Tuning a nanobody against a Burkholderiaceae calcium-binding protein

The surface this nanobody covers on its target, a calcium-binding protein from Burkholderiaceae, takes in the N-terminal strand, a helix rich in aromatic residues near the C terminus, and the neighbouring loops. All structures and binding outcomes here are computed predictions, so experiments could tell a different story.

Target sequence: MEEQLSLPFKACVRKTMASSPLPAGEQVSVTALAHGDLCRVGIFVWARWGERDVVAPLAQLVPVASNKPTRVVVADWHYWYDQNYAF

Starting nanobody: EVQLQASGGGLVQAGGSLRLSCAASGSIRSFAASAWYRQSPGKERELVAKSFNGTTYYADSVKGRFTISNDAAKNTVDLQMNSLKPEDTAVYYCNAFLIRDGGSRTTLSYVWGQGTQVTVSS

Computed backbone of the complex, before any changes:
Amino acid sequence: MEEQLSLPFKACVRKTMASSPLPAGEQVSVTALAHGDLCRVGIFVWARWGERDVVAPLAQLVPVASNKPTRVVVADWHYWYDQNYAF
Amino acid sequence: EVQLQASGGGLVQAGGSLRLSCAASGSIRSFAASAWYRQSPGKERELVAKSFNGTTYYADSVKGRFTISNDAAKNTVDLQMNSLKPEDTAVYYCNAFLIRDGGSRTTLSYVWGQGTQVTVSS
């Protein structure tokens, strides 16, 4: 069974994280996967935050008003990520 | 449309070794993250090993005996299982977060594979 992330999608920032400038509670639009260096841990995305584009970890973001496949993929990533460590 | 296929299971004597392979049967660019799980009859599915970006994690029950690795050229994730015990008997499943081309841009898929049976006799 395959669930595919649908881009773009709106998301809310669930917590602050050192790898991202986004504050908790902000709303962003996730526009693309970010290809970071190979030493970075996790999945990173480009997010539109107001007039800015920033890179943020997918684990920081909770989809809002998005389709079911997107919600499932992100929720499963949160579960997998949270089981392993906190940033 | 992508499917994962786990293979390499079978019957092996205790102390023996098996190598499982998980292959994508569709068009993908890479594995962003992958894992092997196993399930014995009447038990919940449990994590065996997972890998992303060169970092690996193992369940305590298999640490030192099992090794997860990627083969980017073949688009597979392998599980080398050594020093097998009867307690390792289970159906083994792989899953992954896959980087894919979604029309004009890259996207992320989450996929589960069909299982492969591993049976370890005493």
């Amino acid at each position: 069974m395959e669930e595919q992330l649908s881009l773009p999608f709106k998301a809310c920032v669930r917590k602050t994280m050192a790898s991202s400038p986004l504050p908790a509670g902000e709303q962003v639009s996730v526009t693309a996967l970010a290809h970071g260096d190979l030493c970075r841990v996790g999945i990173f995305v480009w997010a539109r935050w107001g007039e800015r584009d920033v890179v943020a970890p997918l684990a920081q973001l909770v989809p809002v008003a998005s389709n079911k496949p997107t919600r499932v993929v992100v929720a499963d990533w949160h579960y997998w990520y949270d089981q392993n460590y906190a940033f | 449309e992508v499917q994962l296929q786990a293979s390499g299971g079978g019957l092996v004597q205790a102390g023996g070794s098996l190598r499982l392979s998980c292959a994508a049967s569709g068009s993908i660019r890479s594995f962003a993250a992958s894992a092997w799980y196993r399930q014995s009859p009447g038990k919940e599915r449990e994590l065996v090993a997972k890998s992303f970006n060169g970092t690996t994690y193992y369940a305590d029950s298999v640490k030192g005996r099992f090794t997860i690795s990627n083969d980017a050229a073949k688009n597979t994730v392998d599980l080398q299982m050594n020093s097998l015990k009867p307690e390792d008997t289970a159906v083994y499943y792989c899953n992954a977060f896959l980087i894919r081309d979604g029309g004009s841009r890259t996207t992320l898929s989450y996929v589960w594979g069909q299982g492969t049976q591993v049976t370890v006799s005493s």

Numbering is sequential along each chain, with no antibody scheme. Edits are always in the binder, and each round starts from the running best.

Round 1 is S109T/Y110W, whose predicted effect on binding is strongly negative. In CDR3, S109 hydrogen bonds to target E2, while Y110 pairs backbones with target E3 and rests on target D76. The variant has no reliable pose. Extra bulk may disturb this strand pairing, though either edit could be responsible.

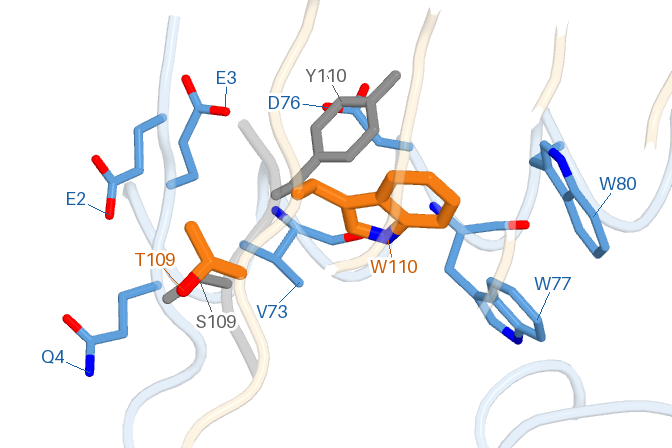
S109T/Y110W near target E2, E3 and D76, with old side chains gray, new ones orange and target residues blue. Each close-up shows one of several predicted models, with close polar atoms joined by dashes; some don't hold up in repeat predictions, and the text doesn't count them.

Round 2 assesses F52I/T106Y, which is predicted to bind about as strongly as the running best. In CDR2, I52 keeps the phenylalanine's contact with target W80 and adds target V41 and W77. Binder position 106 trades target L33 for H35. The reshuffle brings no clear gain, and neither edit is kept.

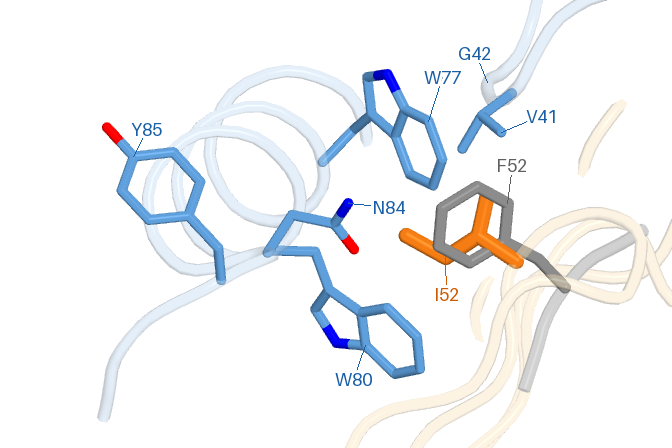
F52I beside target V41, W77 and W80.

In round 3, F52V/L108N is expected to weaken binding greatly. L108 in CDR3 pairs backbones with target L5 and nestles among target L5, L33, I43 and V73. The variant cannot be placed with confidence. An amide probably suits that greasy pocket poorly, and valine may also cover less of target W80.

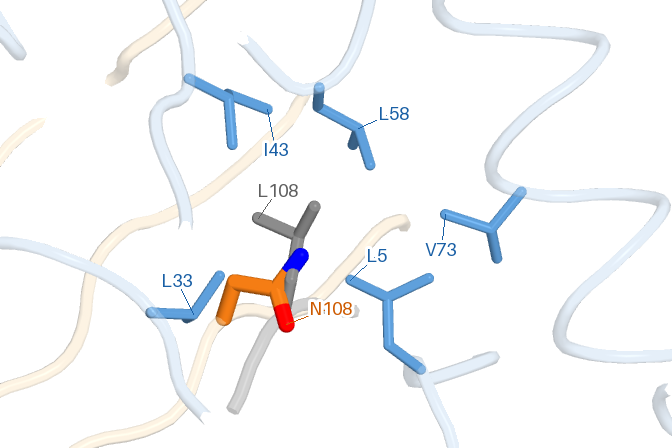
L108N among target L5, L33, I43 and V73.

Round 4 brings F97R/L108Q, and the modelled outcome is a much less stable complex. F97 in CDR3 normally lies against target D76 and W77. No dependable pose emerges, so I can only infer that polar groups are costly to bury where these hydrophobic side chains sat.

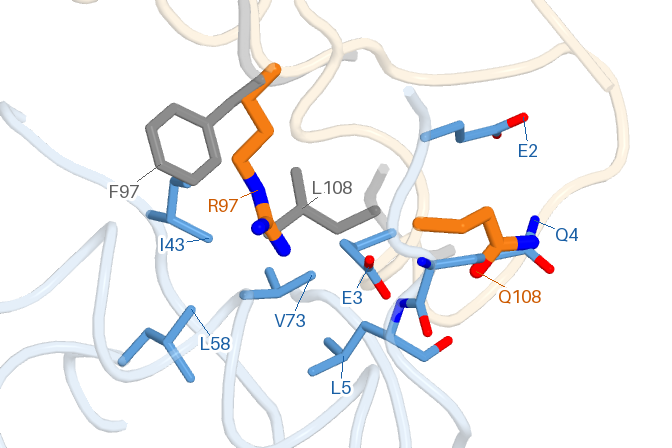
F97R/L108Q laid onto the earlier design's pose, near target L5, I43 and V73.

For K50Y/R105H in round 5, the computed effect on binding is about neutral. Y50 in CDR2 preserves the lysine's contact with target W80 and its hydrogen bond to target N84, and also reaches target F87. H105 gives up only a glancing contact with target T31. Tyrosine seems to do much the same job as lysine, and the starting design stays.

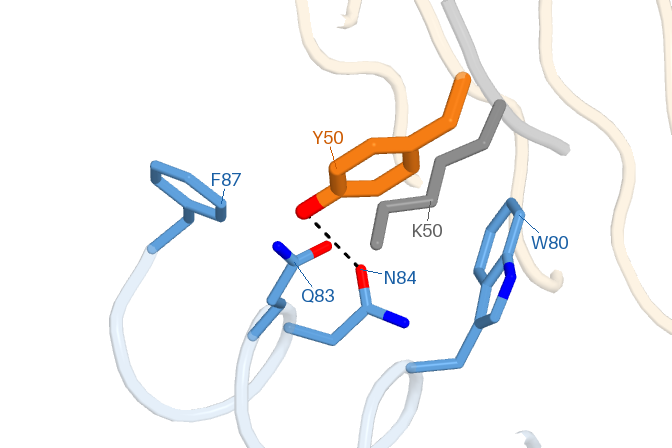
K50Y with target W80, N84 and F87.

Round 6 tests A35L/F97M, and the variant is predicted to bind less strongly than the running best. L35 in CDR1 makes fuller contact with target W80, and binder K50 gains a hydrogen bond to target Q83. M97 retains target W77 but swaps D76 for V73. Losing the aromatic ring may outweigh those gains.

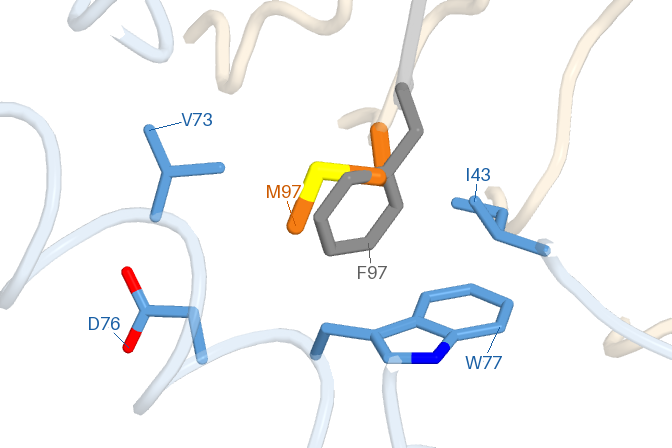
F97M with target V73, D76 and W77.

In round 7, S51M/T107S is expected to leave binding essentially unchanged. Binder position 51 only grazes target W80 either way. T107 rests on target Q4 and hydrogen bonds to the target L5 backbone, whereas serine bonds to Q4 instead. That looks like an even trade, and the pair is dropped.

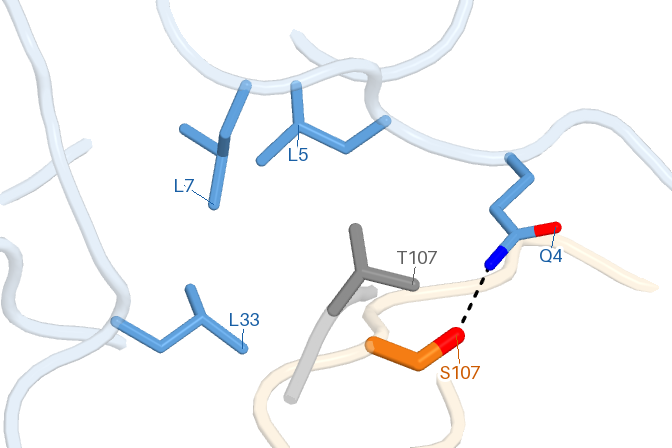
T107S next to target Q4 and L5.

Round 8, A32P/L108P, destabilizes the modelled complex. P32 in CDR1 shifts from target I43 to W77. P108 keeps a backbone bond with target L5 and most of the pocket but loses target V73, perhaps because proline has less reach. New hydrogen bonds, from binder Y57 to target N84 and binder T107 to target Q4, apparently do not compensate.

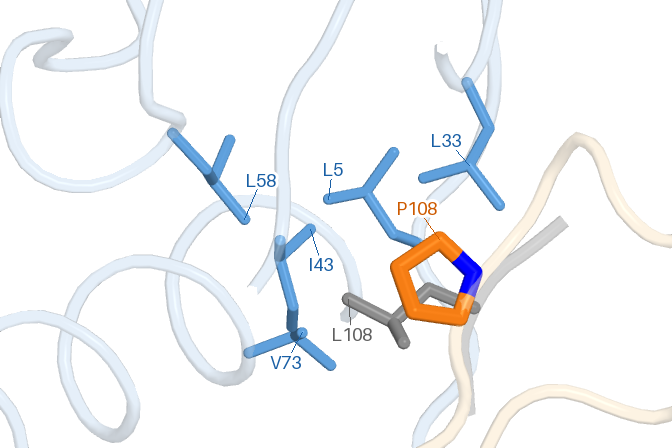
L108P among target L5, L33, I43 and V73.

Round 9 is N53L/Y57L, and its predicted effect on binding is positive. In CDR2, N53 only skims target R40 and V41, while leucine settles against target V41, G42 and Y81. L57 meets target F87, where tyrosine had no stable contact, although binder A32 loses its packing on target I43. Better hydrophobic coverage is a plausible reason, from either edit or both. This becomes the running best.

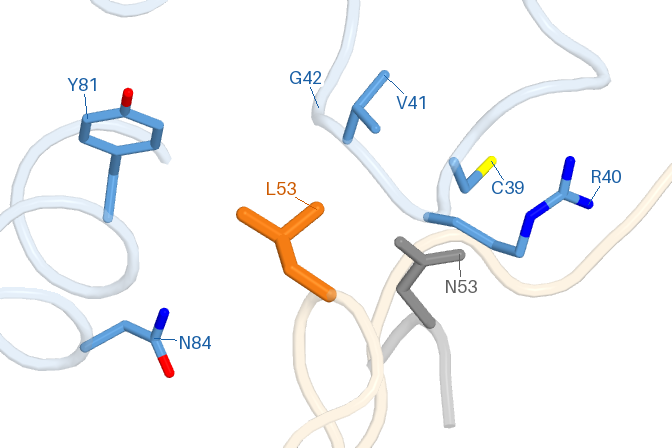
N53L near target V41, G42 and Y81, with the earlier binder laid onto the variant's pose.

Round 10 assesses F52R/L108F, which is computed to bind far less strongly than the running best. R52 stays on the target's aromatic residues and bonds to the target W80 backbone, but leaves target N84. F108 extends to target L33, L58 and W77, while binder T107 loses its bond to target L5 and binder E1 nears the like-charged target E2. The larger ring may touch more of the pocket at the cost of displacing the strand.

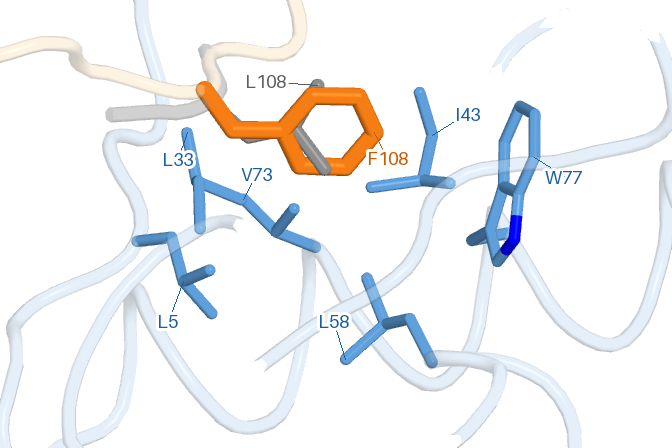
L108F with target L5, L33, L58 and W77.

In round 11, the expectation for A32Y/L53P is weaker binding. Y32 bonds to the target G42 backbone and contacts target I43 and W77. However, P53 merely brushes target V41 and Y85, and binder F52 loses target Y81. The lost CDR2 packing probably counts for more than the CDR1 additions.

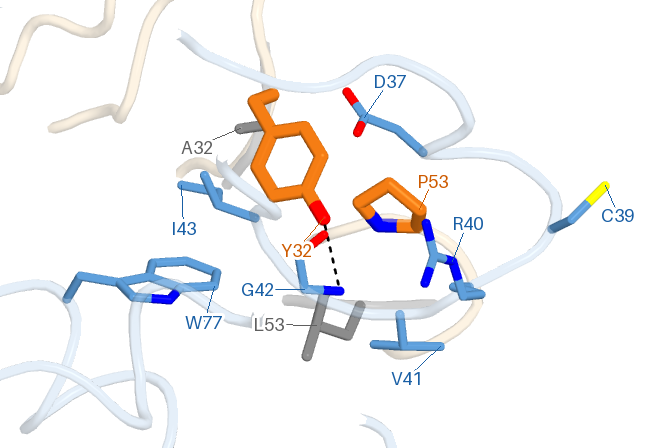
A32Y/L53P near target V41, G42, I43 and W77.

Round 12 brings S34M/L57N, and the predicted outcome is a more stable complex. Position 34 in CDR1 hardly reaches target W80 before or after. N57 gives up the leucine's packing on target F87 for a faint contact with target N84. These contacts do not explain the gain. Both edits carry forward, alongside L53.

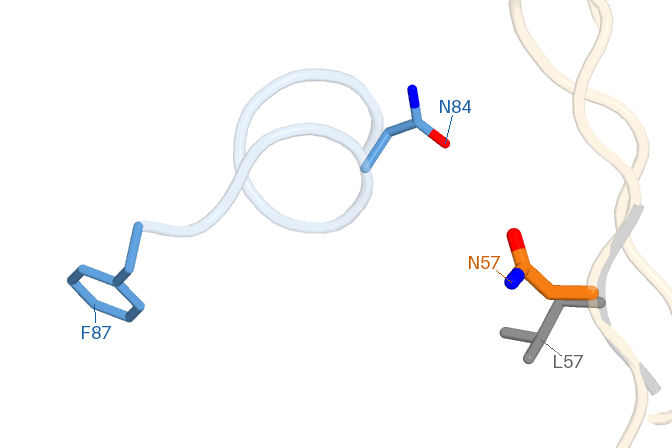
L57N with target N84 and F87.

For L53T/S109V in round 13, the modelled effect on binding is negative. L53 by now lies against target R40, V41, G42, Y81 and Y85, a patch the smaller threonine only skims. V109 still touches target E2 but lacks a hydroxyl to bond with it. Either loss could matter, despite a new bond from binder R100 to target Q4.

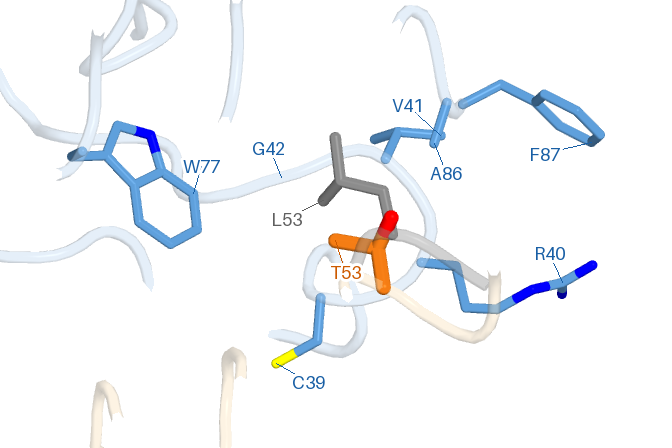
L53T beside target R40, V41 and G42.

Round 14 tests F97L/T107V, and predicted binding falls far below that of the running best. F97 spans target D76, W77 and W80, and T107 bonds to the target L5 backbone. The variant has no trustworthy pose. Both swaps look conservative, yet they remove a flat ring and a hydroxyl that those contacts may depend on.

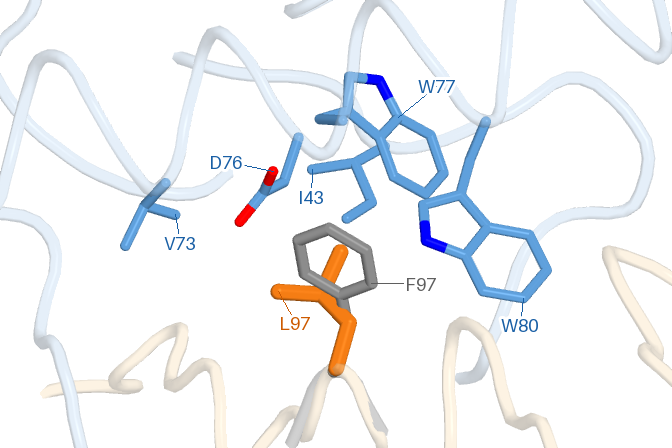
F97L with target D76, W77 and W80.

In round 15, G102N/L108W is expected to weaken binding sharply. G102 in CDR3 scarcely meets target Q4, whereas L108 sits against target L5 and V73. With the variant's placement uncertain, my guess is that tryptophan overfills the pocket, though losing glycine could also strain the loop.

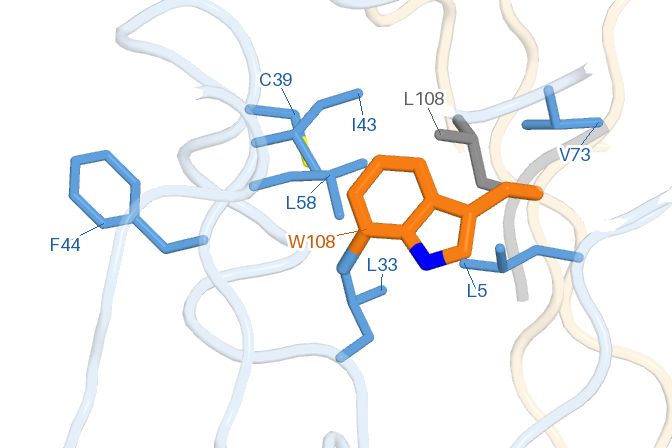
L108W among target L5, L33, I43 and V73.

Round 16, L53V/F97E, greatly destabilizes the computed complex. V53 stays on the target loop but loses target Y81 and Y85. E97 bonds to the target W77 backbone, yet sets a negative charge beside target D76, where repulsion is likely. Binder A33 and Y110 also come off target W80, and new packing elsewhere does not appear to make up for it.

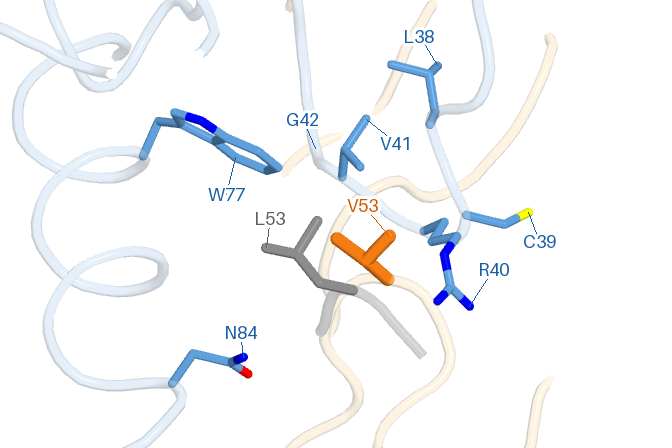
L53V near target C39, R40, G42 and W77.

Round 17 is L108Y/S109H, with a strongly negative predicted effect on binding. It replaces both the leucine against target L5 and V73 and the serine bonded to target E2. No convincing pose results, possibly because adjacent rings crowd the pairing with the target strand.

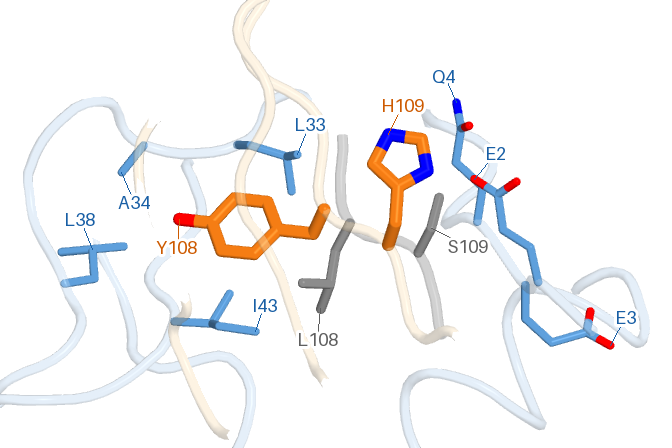
L108Y/S109H near target E2, Q4, L33 and I43.

Round 18 assesses L53W/L108R, which is modelled to bind much less strongly than the running best. The leucines sit on largely nonpolar surfaces, around target V41 and Y81 and around target L5 and V73. The new contacts cannot be read reliably, but bulk at the first site and buried charge at the second are both plausible costs.

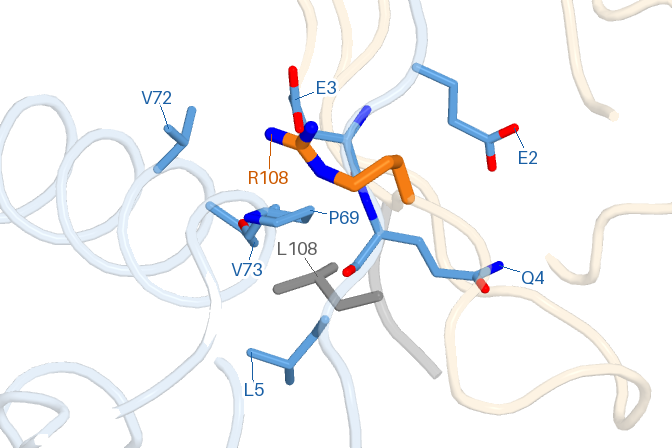
L108R laid onto the earlier design's pose, near target L5, V72 and V73.

In round 19, K50F/R105L is predicted to weaken binding. K50 leans on target W80, while phenylalanine finds no lasting contact. Binder position 105 touches target L7 either way. Since tyrosine at 50 was tolerated earlier, a polar tip may help there, although the background and partner edit differ.

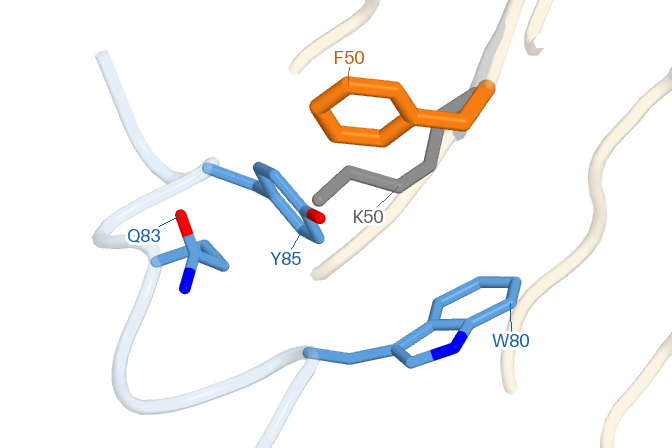
K50F with target W80, Q83 and Y85.

The best design overall comes from round 12 and carries S34M/N53L/Y57N relative to the start. It is predicted to bind far better than the starting nanobody, with moderate confidence in the modelled interface.

Final nanobody: EVQLQASGGGLVQAGGSLRLSCAASGSIRSFAAMAWYRQSPGKERELVAKSFLGTTNYADSVKGRFTISNDAAKNTVDLQMNSLKPEDTAVYYCNAFLIRDGGSRTTLSYVWGQGTQVTVSS

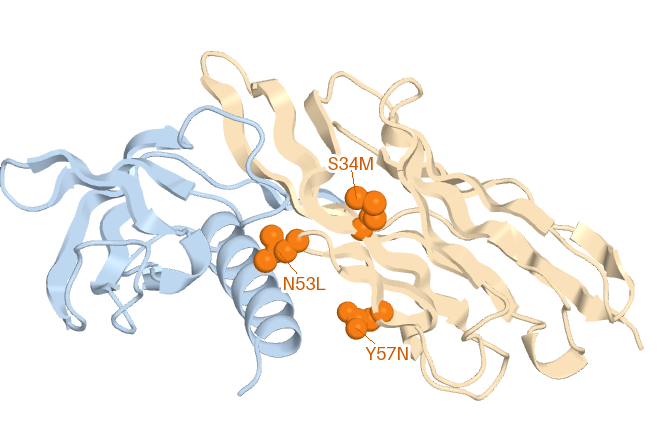
The whole final complex, with the target pale blue, the binder pale orange and side chains that differ from the start as orange spheres.

For this target, the predictions favor a CDR3 that pairs with the N-terminal strand through the backbones of binder L108 and Y110. Small hydroxyl side chains suit binder 107 and 109, and binder R100 forms a salt bridge with target E2. They also favor leucine at binder 108 for the pocket at target L5 and V73, phenylalanine at 97 against target D76, W77 and W80, and a sizeable hydrophobic residue at 52. Leucine at 53 bridges the target loop around V41 and the aromatic helix. Binder M34 and N57 are favored together, for reasons the contacts leave open.

Because edits always come in pairs, each single-position rule is an inference. With that caveat, the predictions argue against polar, charged, aromatic or proline residues at binder 108, against replacing S109 or L53, and against losing the ring at 97, including for an acid beside target D76.